A minibinder against a DUF4382 domain protein

The binder covered a mostly loop-built surface of a DUF4382 domain-containing protein from an unclassified Gemmatimonadota bacterium, where exposed hydrophobic side chains lay beside an arginine and a tyrosine. All structures and binding effects here were computed, not measured, and may be mistaken.

Target sequence: MRYVTRYLPLFALALIAACGDSLGLSASFANKVDTVSIYALSKTPVATPSGYYMAQGIVVRTDGFIPFDFAFDIDSTGRGLLLPTGPLKLGRLSGLQISAVPFDSIRIAPTGRYQLDSAVVVDSNTVAIAQSRPVTCPNGLPGAYYAKLHVVSIDTTSAPTGRHLKMEILDDTNCGFRGLQIGLPRS

Starting binder, 63 residues: QYEYNKYDYEEMIEYFKKYAKDDGELKELKKYFESLLKSGMSLLGAYFQVMDYVMMRKKADEQ

Here is the predicted structure of the unmutated complex.
């Protein structure tokens, strides 16, 4: 009875397709810093992208078919908020944390201390680290994606031209890797 | 306060049909989706988990 699992075909196929180097995942994607803008969830047209999908390293609309791991908003007092999935009512799955370490000096994402239940208040020059929702990596094992970000500016003027955050982000799109330096991560 | 993805269950199933490689994958995507819902995951949360798999598989196929 130990050999019968309902999930083996899907995960076994993923495991076979993801068969790489012996004991660990090999990184396939070199890390780079991108500069992106994301719009506030509130008081902007629904077509404006407010979410970030870490598995693909892209900004996404929150009214579309593409997943996201965190979003941006501006509260009623004018503060910028980065919102993990908990406060977005998508489950306590992704997380964010403020970093006192300068953006360029962050080498590896921490394994803990992510805020799952609350927004992170951000300003110009805030540095933060993001952990995605849990995913199944190509080797069939649970993992997550990790990123570091630096808030360049927040425009609090009215839509459609305002209400956005500009940030530099290094998103490690290698599933399960925590390396946050430019180039191919080792782990 | 926020207006997120408004797709209902049936629209999510139609999206799986659109992007599944074949009927075999569609069956597995539906099975995975239902198991996540049974475990207590929200509708949109479960949808995201299935789409993570779809997007990863599509990216691998394009290489």
């Amino acid at each position: 009875m130990r050999y019968v699992t309902r999930y083996l075909p899907l995960f076994a196929l993923a495991l076979i397709a993801a068969c790489g180097d012996s004991l660990g995942l090999s990184a396939s994607f070199a890390n780079k810093v991108d500069t992106v803008s994301i719009y506030a969830l509130s008081k902007t047209p629904v077509a404006t992208p407010s979410g970030y999908y870490m598995a693909q390293g892209i900004v996404v609309r929150t009214d579309g078919f593409i997943p996201f791991d965190f979003a941006f908003d501006i509260d009623s007092t004018g503060r910028g908020l980065l919102l993990p999935t908990g406060p977005l009512k998508l489950g306590r799955l992704s997380g964010l944390q403020i970093s006192a370490v300068p953006f360029d000096s962050i080498r590896i994402a921490p394994t803990g201390r992510y805020q799952l239940d609350s927004a992170v208040v951000v300003d110009s020059n805030t540095v933060a680290i993001a952990q995605s929702r849990p995913v199944t990596c190509p080797n069939g094992l649970p993992g997550a994606y990790y990123a570091k970000l630096h808030v360049v500016s927040i425009d609090t003027t009215s839509a459609p031209t305002g209400r956005h955050l500009k940030m530099e982000i290094l998103d490690d799109t290698n599933c399960g890797f925590r390396g946050l330096q430019i180039g191919l991560p080792r782990s | 306060q926020y207006e997120y993805n408004k797709y209902d269950y049936e629209e999510m199933i139609e999206y799986f049909k659109k992007y599944a490689k074949d009927d075999g994958e569609l069956k597995e995507l539906k099975k995975y989706f239902e198991s996540l819902l049974k475990s207590g995951m929200s509708l949109l949360g479960a949808y995201f988990q299935v789409m993570d798999y779809v997007m990863m598989r599509k990216k691998a196929d394009e290489q």

The binder met the target mainly through its N-terminal loop and third helix. Each mutant was made from, and compared with, the best design so far.

The first mutant combined p.Leu44Arg and p.Phe48Ile in the binder's third helix. Leu44 had rested on target Leu90, and Phe48 on target Pro67, Phe68 and Arg133. The pair was predicted to weaken binding greatly and was dropped. No reliable pose emerged; a charge and a smaller, branched side chain may have suited this greasy patch poorly.

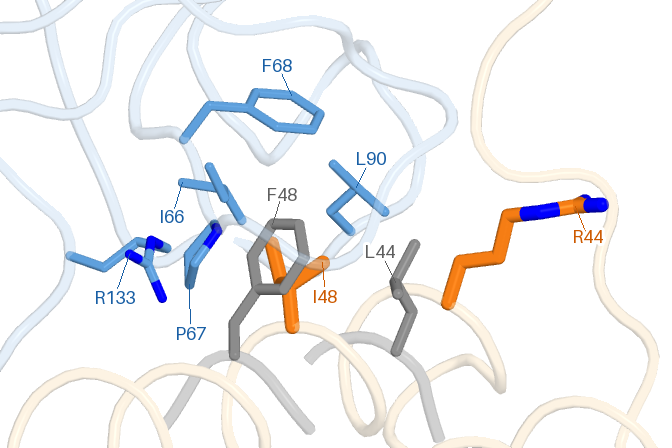
Binder p.Phe48Ile and p.Leu44Arg near target Pro67, Phe68 and Leu90, with old side chains gray, new ones orange and target residues blue. Each close-up shows one of several predicted models, with close polar atoms joined by dashes; the text counts only contacts that most of the models share.

Next came p.Glu28Ala and p.Asp52Phe. Glu28, in the second helix, had grazed target Leu10, while third-helix Asp52 had hydrogen-bonded to target Tyr53 and paired with Arg133. This mutant came out far behind in the prediction. Its placement was uncertain, perhaps because a ring at 52 crowded the interface.

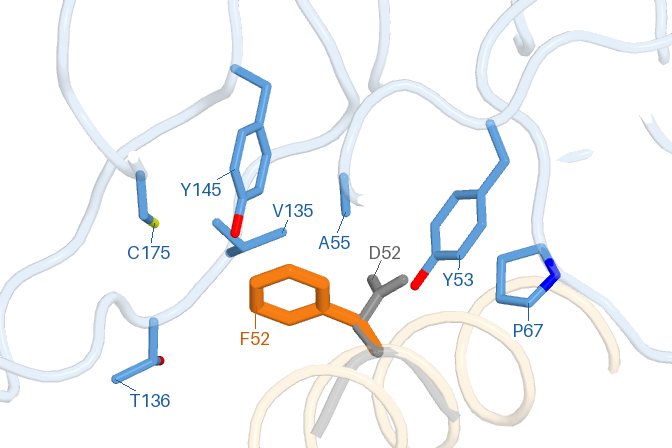
Binder p.Asp52Phe beside target Tyr53, Pro67 and Val135.

With p.Tyr7Ile and p.Tyr47Phe, two tyrosines were replaced. Loop residue Tyr7 had lain against target Gly64 and Phe65; third-helix Tyr47 had touched Phe65 and hydrogen-bonded to its backbone. The mutant was predicted to bind better, and both changes were kept. Ile7 retained Gly64, Phe47 retained Phe65, and binder Tyr19 joined it there. The hydroxyl at 47 seemed dispensable beside this hydrophobic ring.

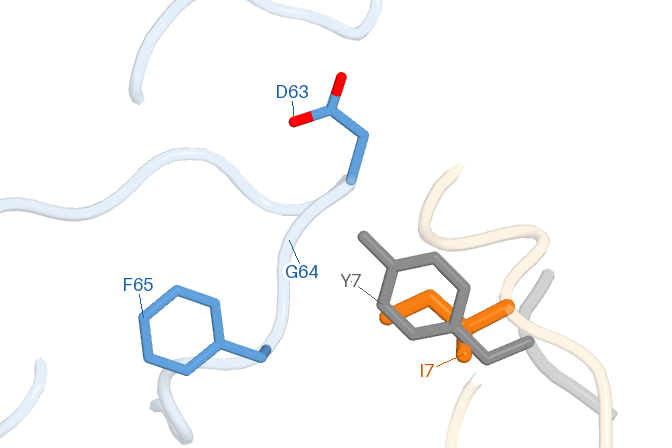
Binder p.Tyr7Ile near target Asp63, Gly64 and Phe65.

In the binder's N-terminal loop, p.Tyr2Phe accompanied p.Asn5Lys. Tyr2 had touched target Leu41, Asp73 and Leu83, hydrogen-bonding to the aspartate. Asn5 had touched target Asp63 and bonded to the backbone of Thr62 and Gly64. The pair underperformed in silico. Phe2 kept only Leu41, Lys5 only Asp63, and neighboring binder residues lost contacts, suggesting a loosened loop.

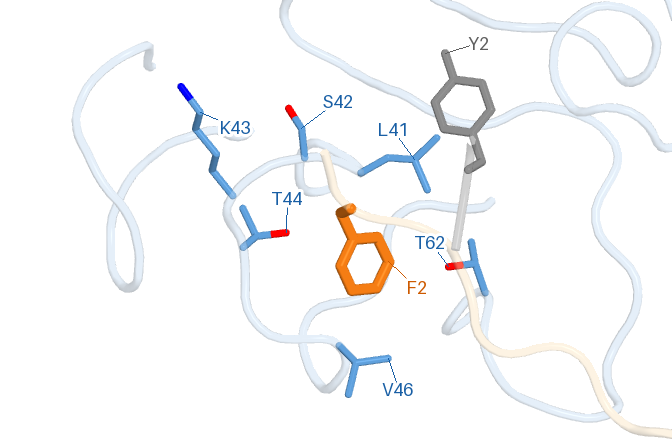
Binder p.Tyr2Phe near target Leu41, Val46 and Thr62, with the old binder laid onto the new pose.

Another mutant paired p.Tyr2Phe with p.Phe48Leu, altering the contact with target Asp73 and the ring seated on target Pro67, Phe68, Leu90 and Arg133. It was predicted to bind much worse. No dependable complex formed, so the blame could not be divided, though leucine may have covered the patch poorly.

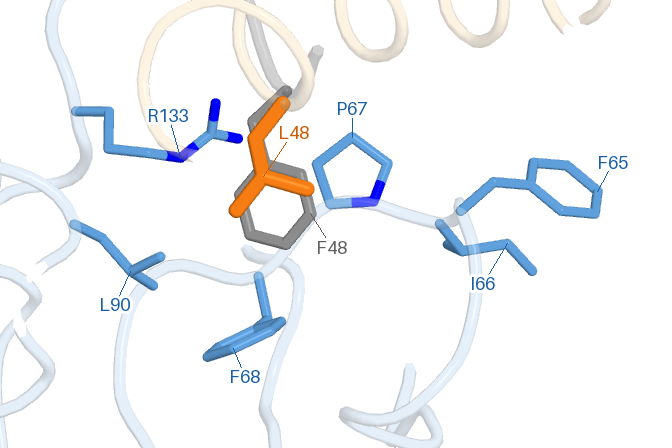
Binder p.Phe48Leu among target Pro67, Phe68, Leu90 and Arg133.

The changes p.Ile7Ala and p.Gln49Asn shortened two side chains. Ile7 had touched target Gly64, and third-helix Gln49 had hydrogen-bonded to target Arg133 and the Pro134 backbone. Together they were predicted to be very harmful. Ala7 made no lasting contact and Asn49 only brushed its partners, probably lacking glutamine's reach.

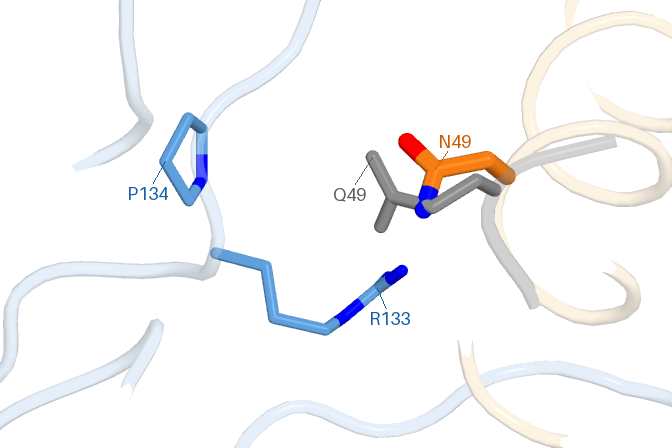
Binder p.Gln49Asn facing target Arg133 and Pro134.

Then p.Asn5Leu and p.Asp52Ser altered Asn5, with its bonds to the target's Thr62 and Gly64 backbone, and Asp52, the partner of target Tyr53 and Arg133. The mutant came out ahead in the prediction, and both changes were carried forward. The pose shifted: Leu5 lay along target Asp63, Gly64 and Phe65, Ser52 met Pro67, and binder Phe48 and Met41 reached target Phe65 and Leu93, respectively. New hydrophobic packing apparently outweighed the lost polar bonds.

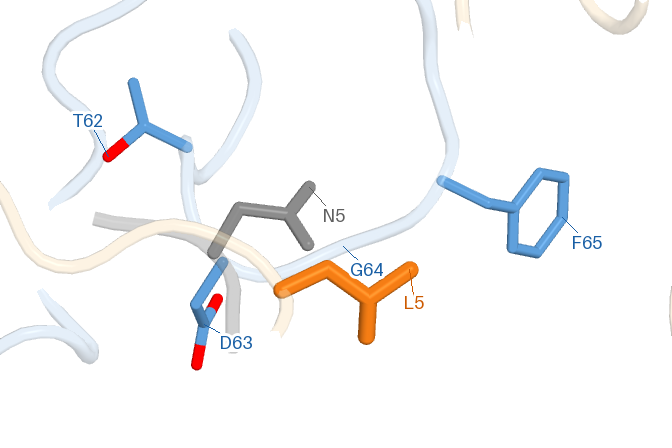
Binder p.Asn5Leu along target Thr62, Asp63, Gly64 and Phe65.

At opposite ends of the binder came p.Tyr4Leu and p.Lys59Arg. Tyr4 had touched target Thr62, Phe68, Leu88 and Leu90, also bonding to the Leu88 backbone. Lys59 had lain on target Phe29 and bonded to the backbone of Ala55 and Thr173. The combination was predicted to strengthen binding, and both changes stayed. Leu4 kept only Thr62 and Leu90, and Arg59 lost Thr173. However, binder Glu3 and Leu5 gained backbone hydrogen bonds to target Thr62, so the loop may have settled better.

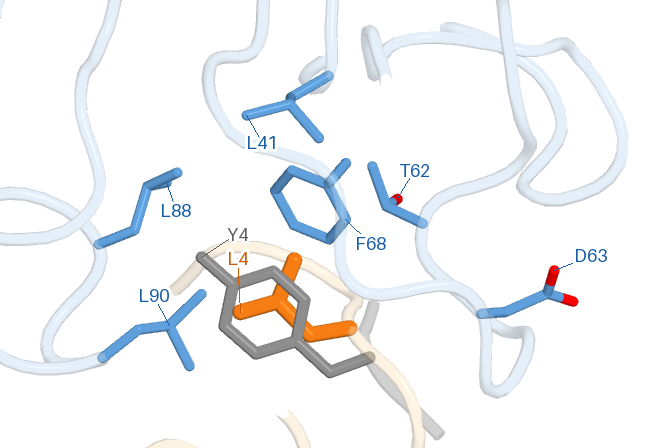
Binder p.Tyr4Leu near target Thr62, Phe68, Leu88 and Leu90.

The changes p.Leu44Ala and p.Phe47Thr trimmed the side chains resting on target Leu90 and Phe65, respectively. This mutant underperformed badly in silico. Ala44 scarcely reached Leu90, and although Thr47 still touched Phe65, binder Tyr19 no longer did. Reduced hydrophobic cover was the likely cost.

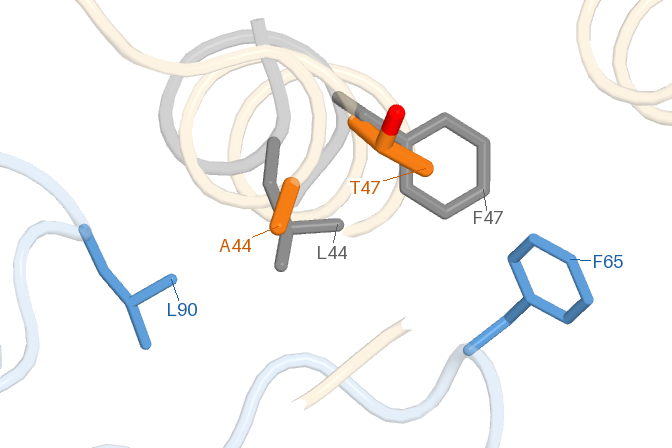
Binder p.Phe47Thr and p.Leu44Ala opposite target Phe65 and Leu90.

Polar groups entered the third helix with p.Phe48Gln and p.Met55Asp. Phe48 had spanned target Phe65 through Phe68 and Leu90; Met55 had covered target Tyr53 and Phe65 through Pro67. The prediction put this mutant behind. Gln48 bonded to target Arg133 and Asp55 to Tyr53 and Gln56, but both left Phe65 and Ile66, which the hydrogen bonds apparently did not repay.

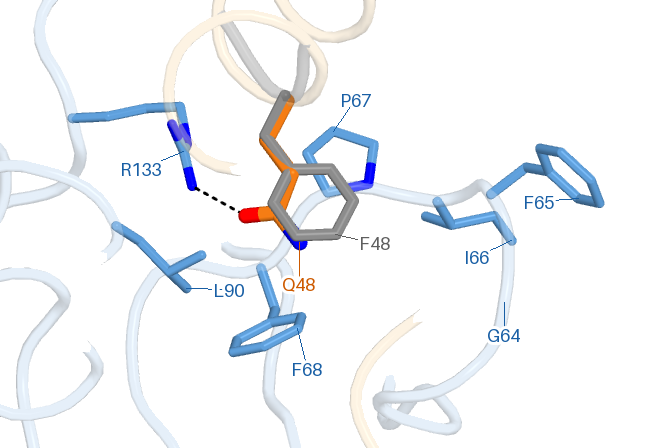
Binder p.Phe48Gln near target Phe65, Pro67, Phe68 and Arg133.

The same ring was exchanged in p.Phe48Met, alongside p.Glu3Tyr at a loop residue that had touched target Val46 and bonded through its backbone to Thr62. The pair was predicted to be harmless, but offered no gain and was not kept. Met48 held target Pro67, Phe68 and Leu90, while Tyr3 added Leu41 and a backbone bond to Asp63. Methionine's flexibility may have sufficed, or Tyr3 may have compensated.

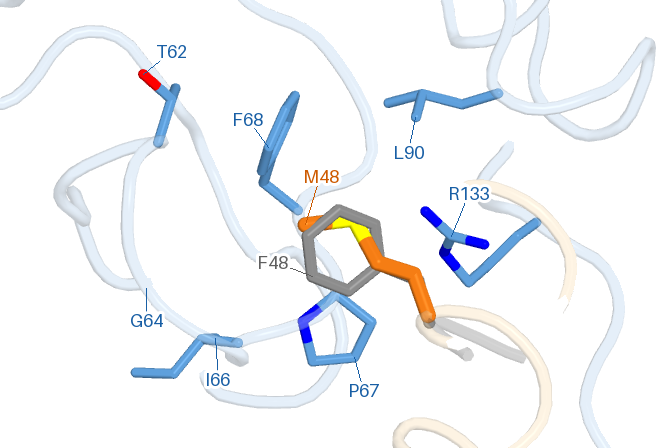
Binder p.Phe48Met over target Pro67, Phe68 and Leu90.

Adjacent residues changed in p.Phe48Val and p.Gln49Met. Phe48 had covered the patch around target Pro67, and Gln49 had touched target Leu93 while bonding to Arg133 and Pro134. Predicted binding weakened sharply, with no trustworthy pose. Valine was probably too short, and methionine could not reproduce the amide's hydrogen bonds.

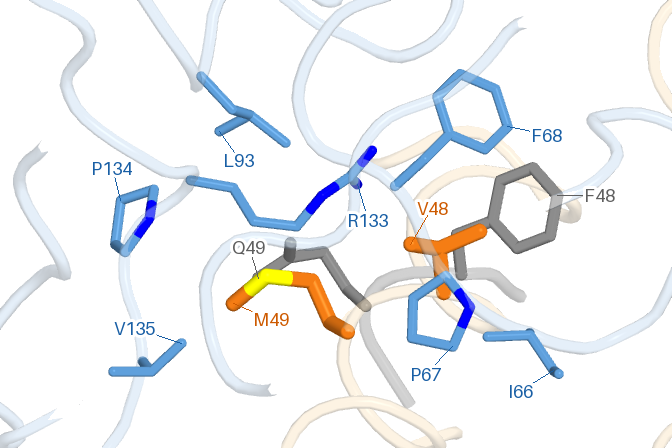
Binder p.Phe48Val and p.Gln49Met near target Pro67, Phe68, Arg133 and Pro134.

The changes p.Gln49Glu and p.Met55Leu altered the partner of target Arg133 and the side chain over target Tyr53 and Phe65 through Pro67. The mutant came out about level in the prediction and was set aside. Glu49 formed a salt bridge with Arg133 but lost the Pro134 bond, and Leu55 lost only Tyr53. Both seemingly preserved the essential chemistry.

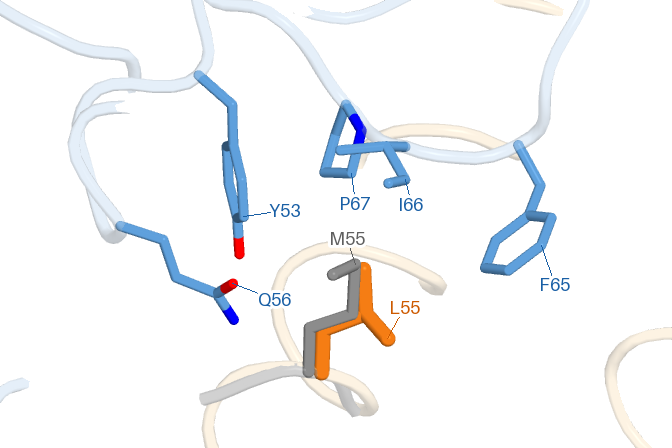
Binder p.Met55Leu near target Tyr53, Phe65, Ile66 and Pro67.

Next, p.Tyr15Glu and p.Phe48His replaced rings in the first and third helices, both of which had touched target Phe65. This design was predicted to bind worse. Glu15 still reached Phe65, but His48, now bonded to target Arg133, did not, nor did binder Tyr19 or Met51. The hydrophobic cluster around Phe65 had probably frayed.

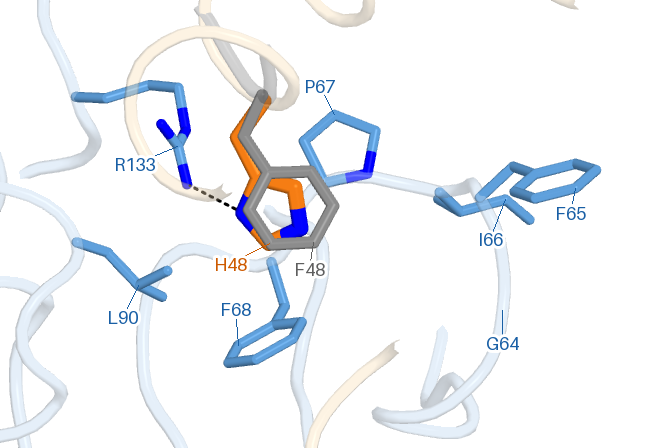
Binder p.Phe48His near target Phe65, Pro67, Phe68 and Arg133.

With p.Leu44Trp and p.Met55Phe, aromatic rings replaced the side chains on target Leu90 and around target Tyr53 and Ile66. They were predicted to be severely harmful. The binder found no convincing position, perhaps because one or both rings were too bulky.

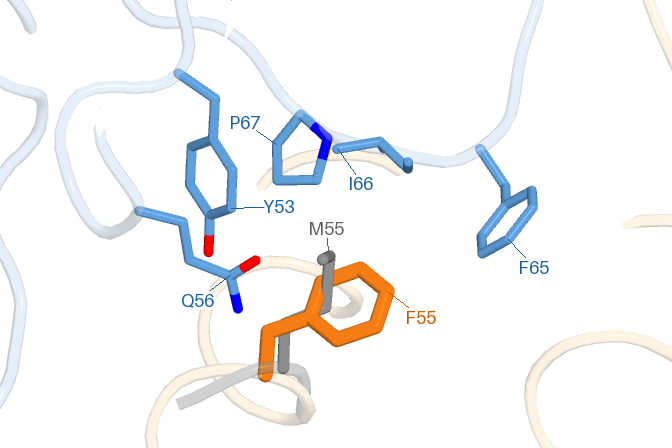
Binder p.Met55Phe near target Tyr53, Gln56 and Ile66.

Then p.Glu3Lys, at the loop's contact with target Val46 and Thr62, was combined with p.Phe48Gln over target Pro67. Predicted binding was essentially unchanged, and neither was adopted. Lys3 hydrogen-bonded to target Thr44, Thr48, Ser50 and nearby backbone, while Gln48 again engaged Arg133. Either Lys3 offset a loss at 48, or Asp55 had caused much of the earlier glutamine mutant's deficit.

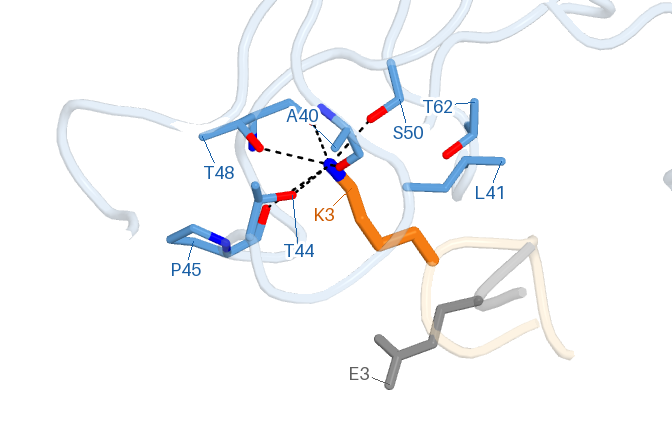
Binder p.Glu3Lys near target Ala40, Thr44, Thr48 and Ser50.

The changes p.Leu44Val and p.Gln63Ser affected the contact with target Leu90 and the binder's C-terminal residue, which had just brushed target Phe29. The mutant underperformed in silico. Val44 still touched Leu90, Ser63 made no stable contact, and binder Leu5 lost target Phe65. The contacts explained little, though valine's shorter reach and lower helix propensity may have mattered.

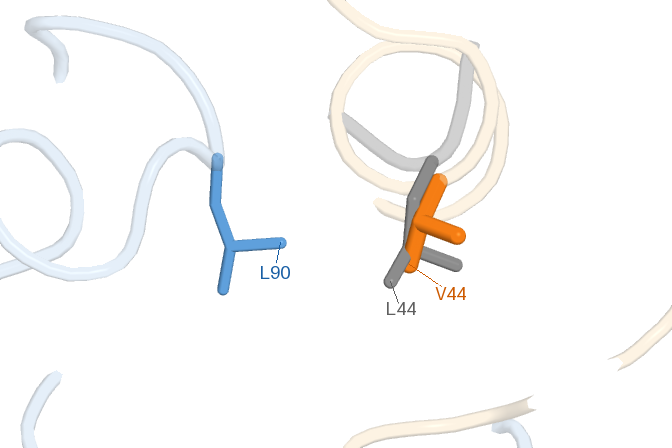
Binder p.Leu44Val beside target Leu90.

The best design overall carried p.Tyr4Leu, p.Asn5Leu, p.Tyr7Ile, p.Tyr47Phe, p.Asp52Ser and p.Lys59Arg. It was predicted to bind far better than the start, with a confidently modelled interface. Because changes arrived in pairs, none could be credited alone.

Final binder: QYELLKIDYEEMIEYFKKYAKDDGELKELKKYFESLLKSGMSLLGAFFQVMSYVMMRKRADEQ

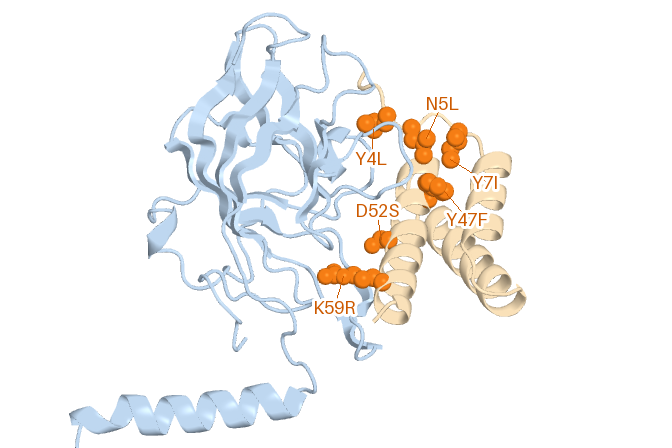
The whole final complex, target pale blue and binder pale orange, with side chains that differ from the start as orange spheres.

The predictions favored close hydrophobic cover of target Phe65 through Phe68 and Leu90. Binder Leu5, Tyr15, Tyr19, Phe47 and Met51 gathered around Phe65, and Phe48 spanned the patch. Methionine or glutamine at 48 was tolerated only alongside a change at 3, and branched aliphatics there appeared only in much poorer mutants. Position 44 did best as leucine, and 55 as methionine or leucine. Position 49 seemed to need the length and polarity of glutamine or glutamate to reach target Arg133, whereas 52 could be a small serine. In the N-terminal loop, the favored arrangement had Tyr2, leucines at 4 and 5, and backbone bonds to target Thr62. The predictions argued against bulky rings at 44, 52 or 55, shorter side chains at 44 or 49, and new charges on the hydrophobic patch.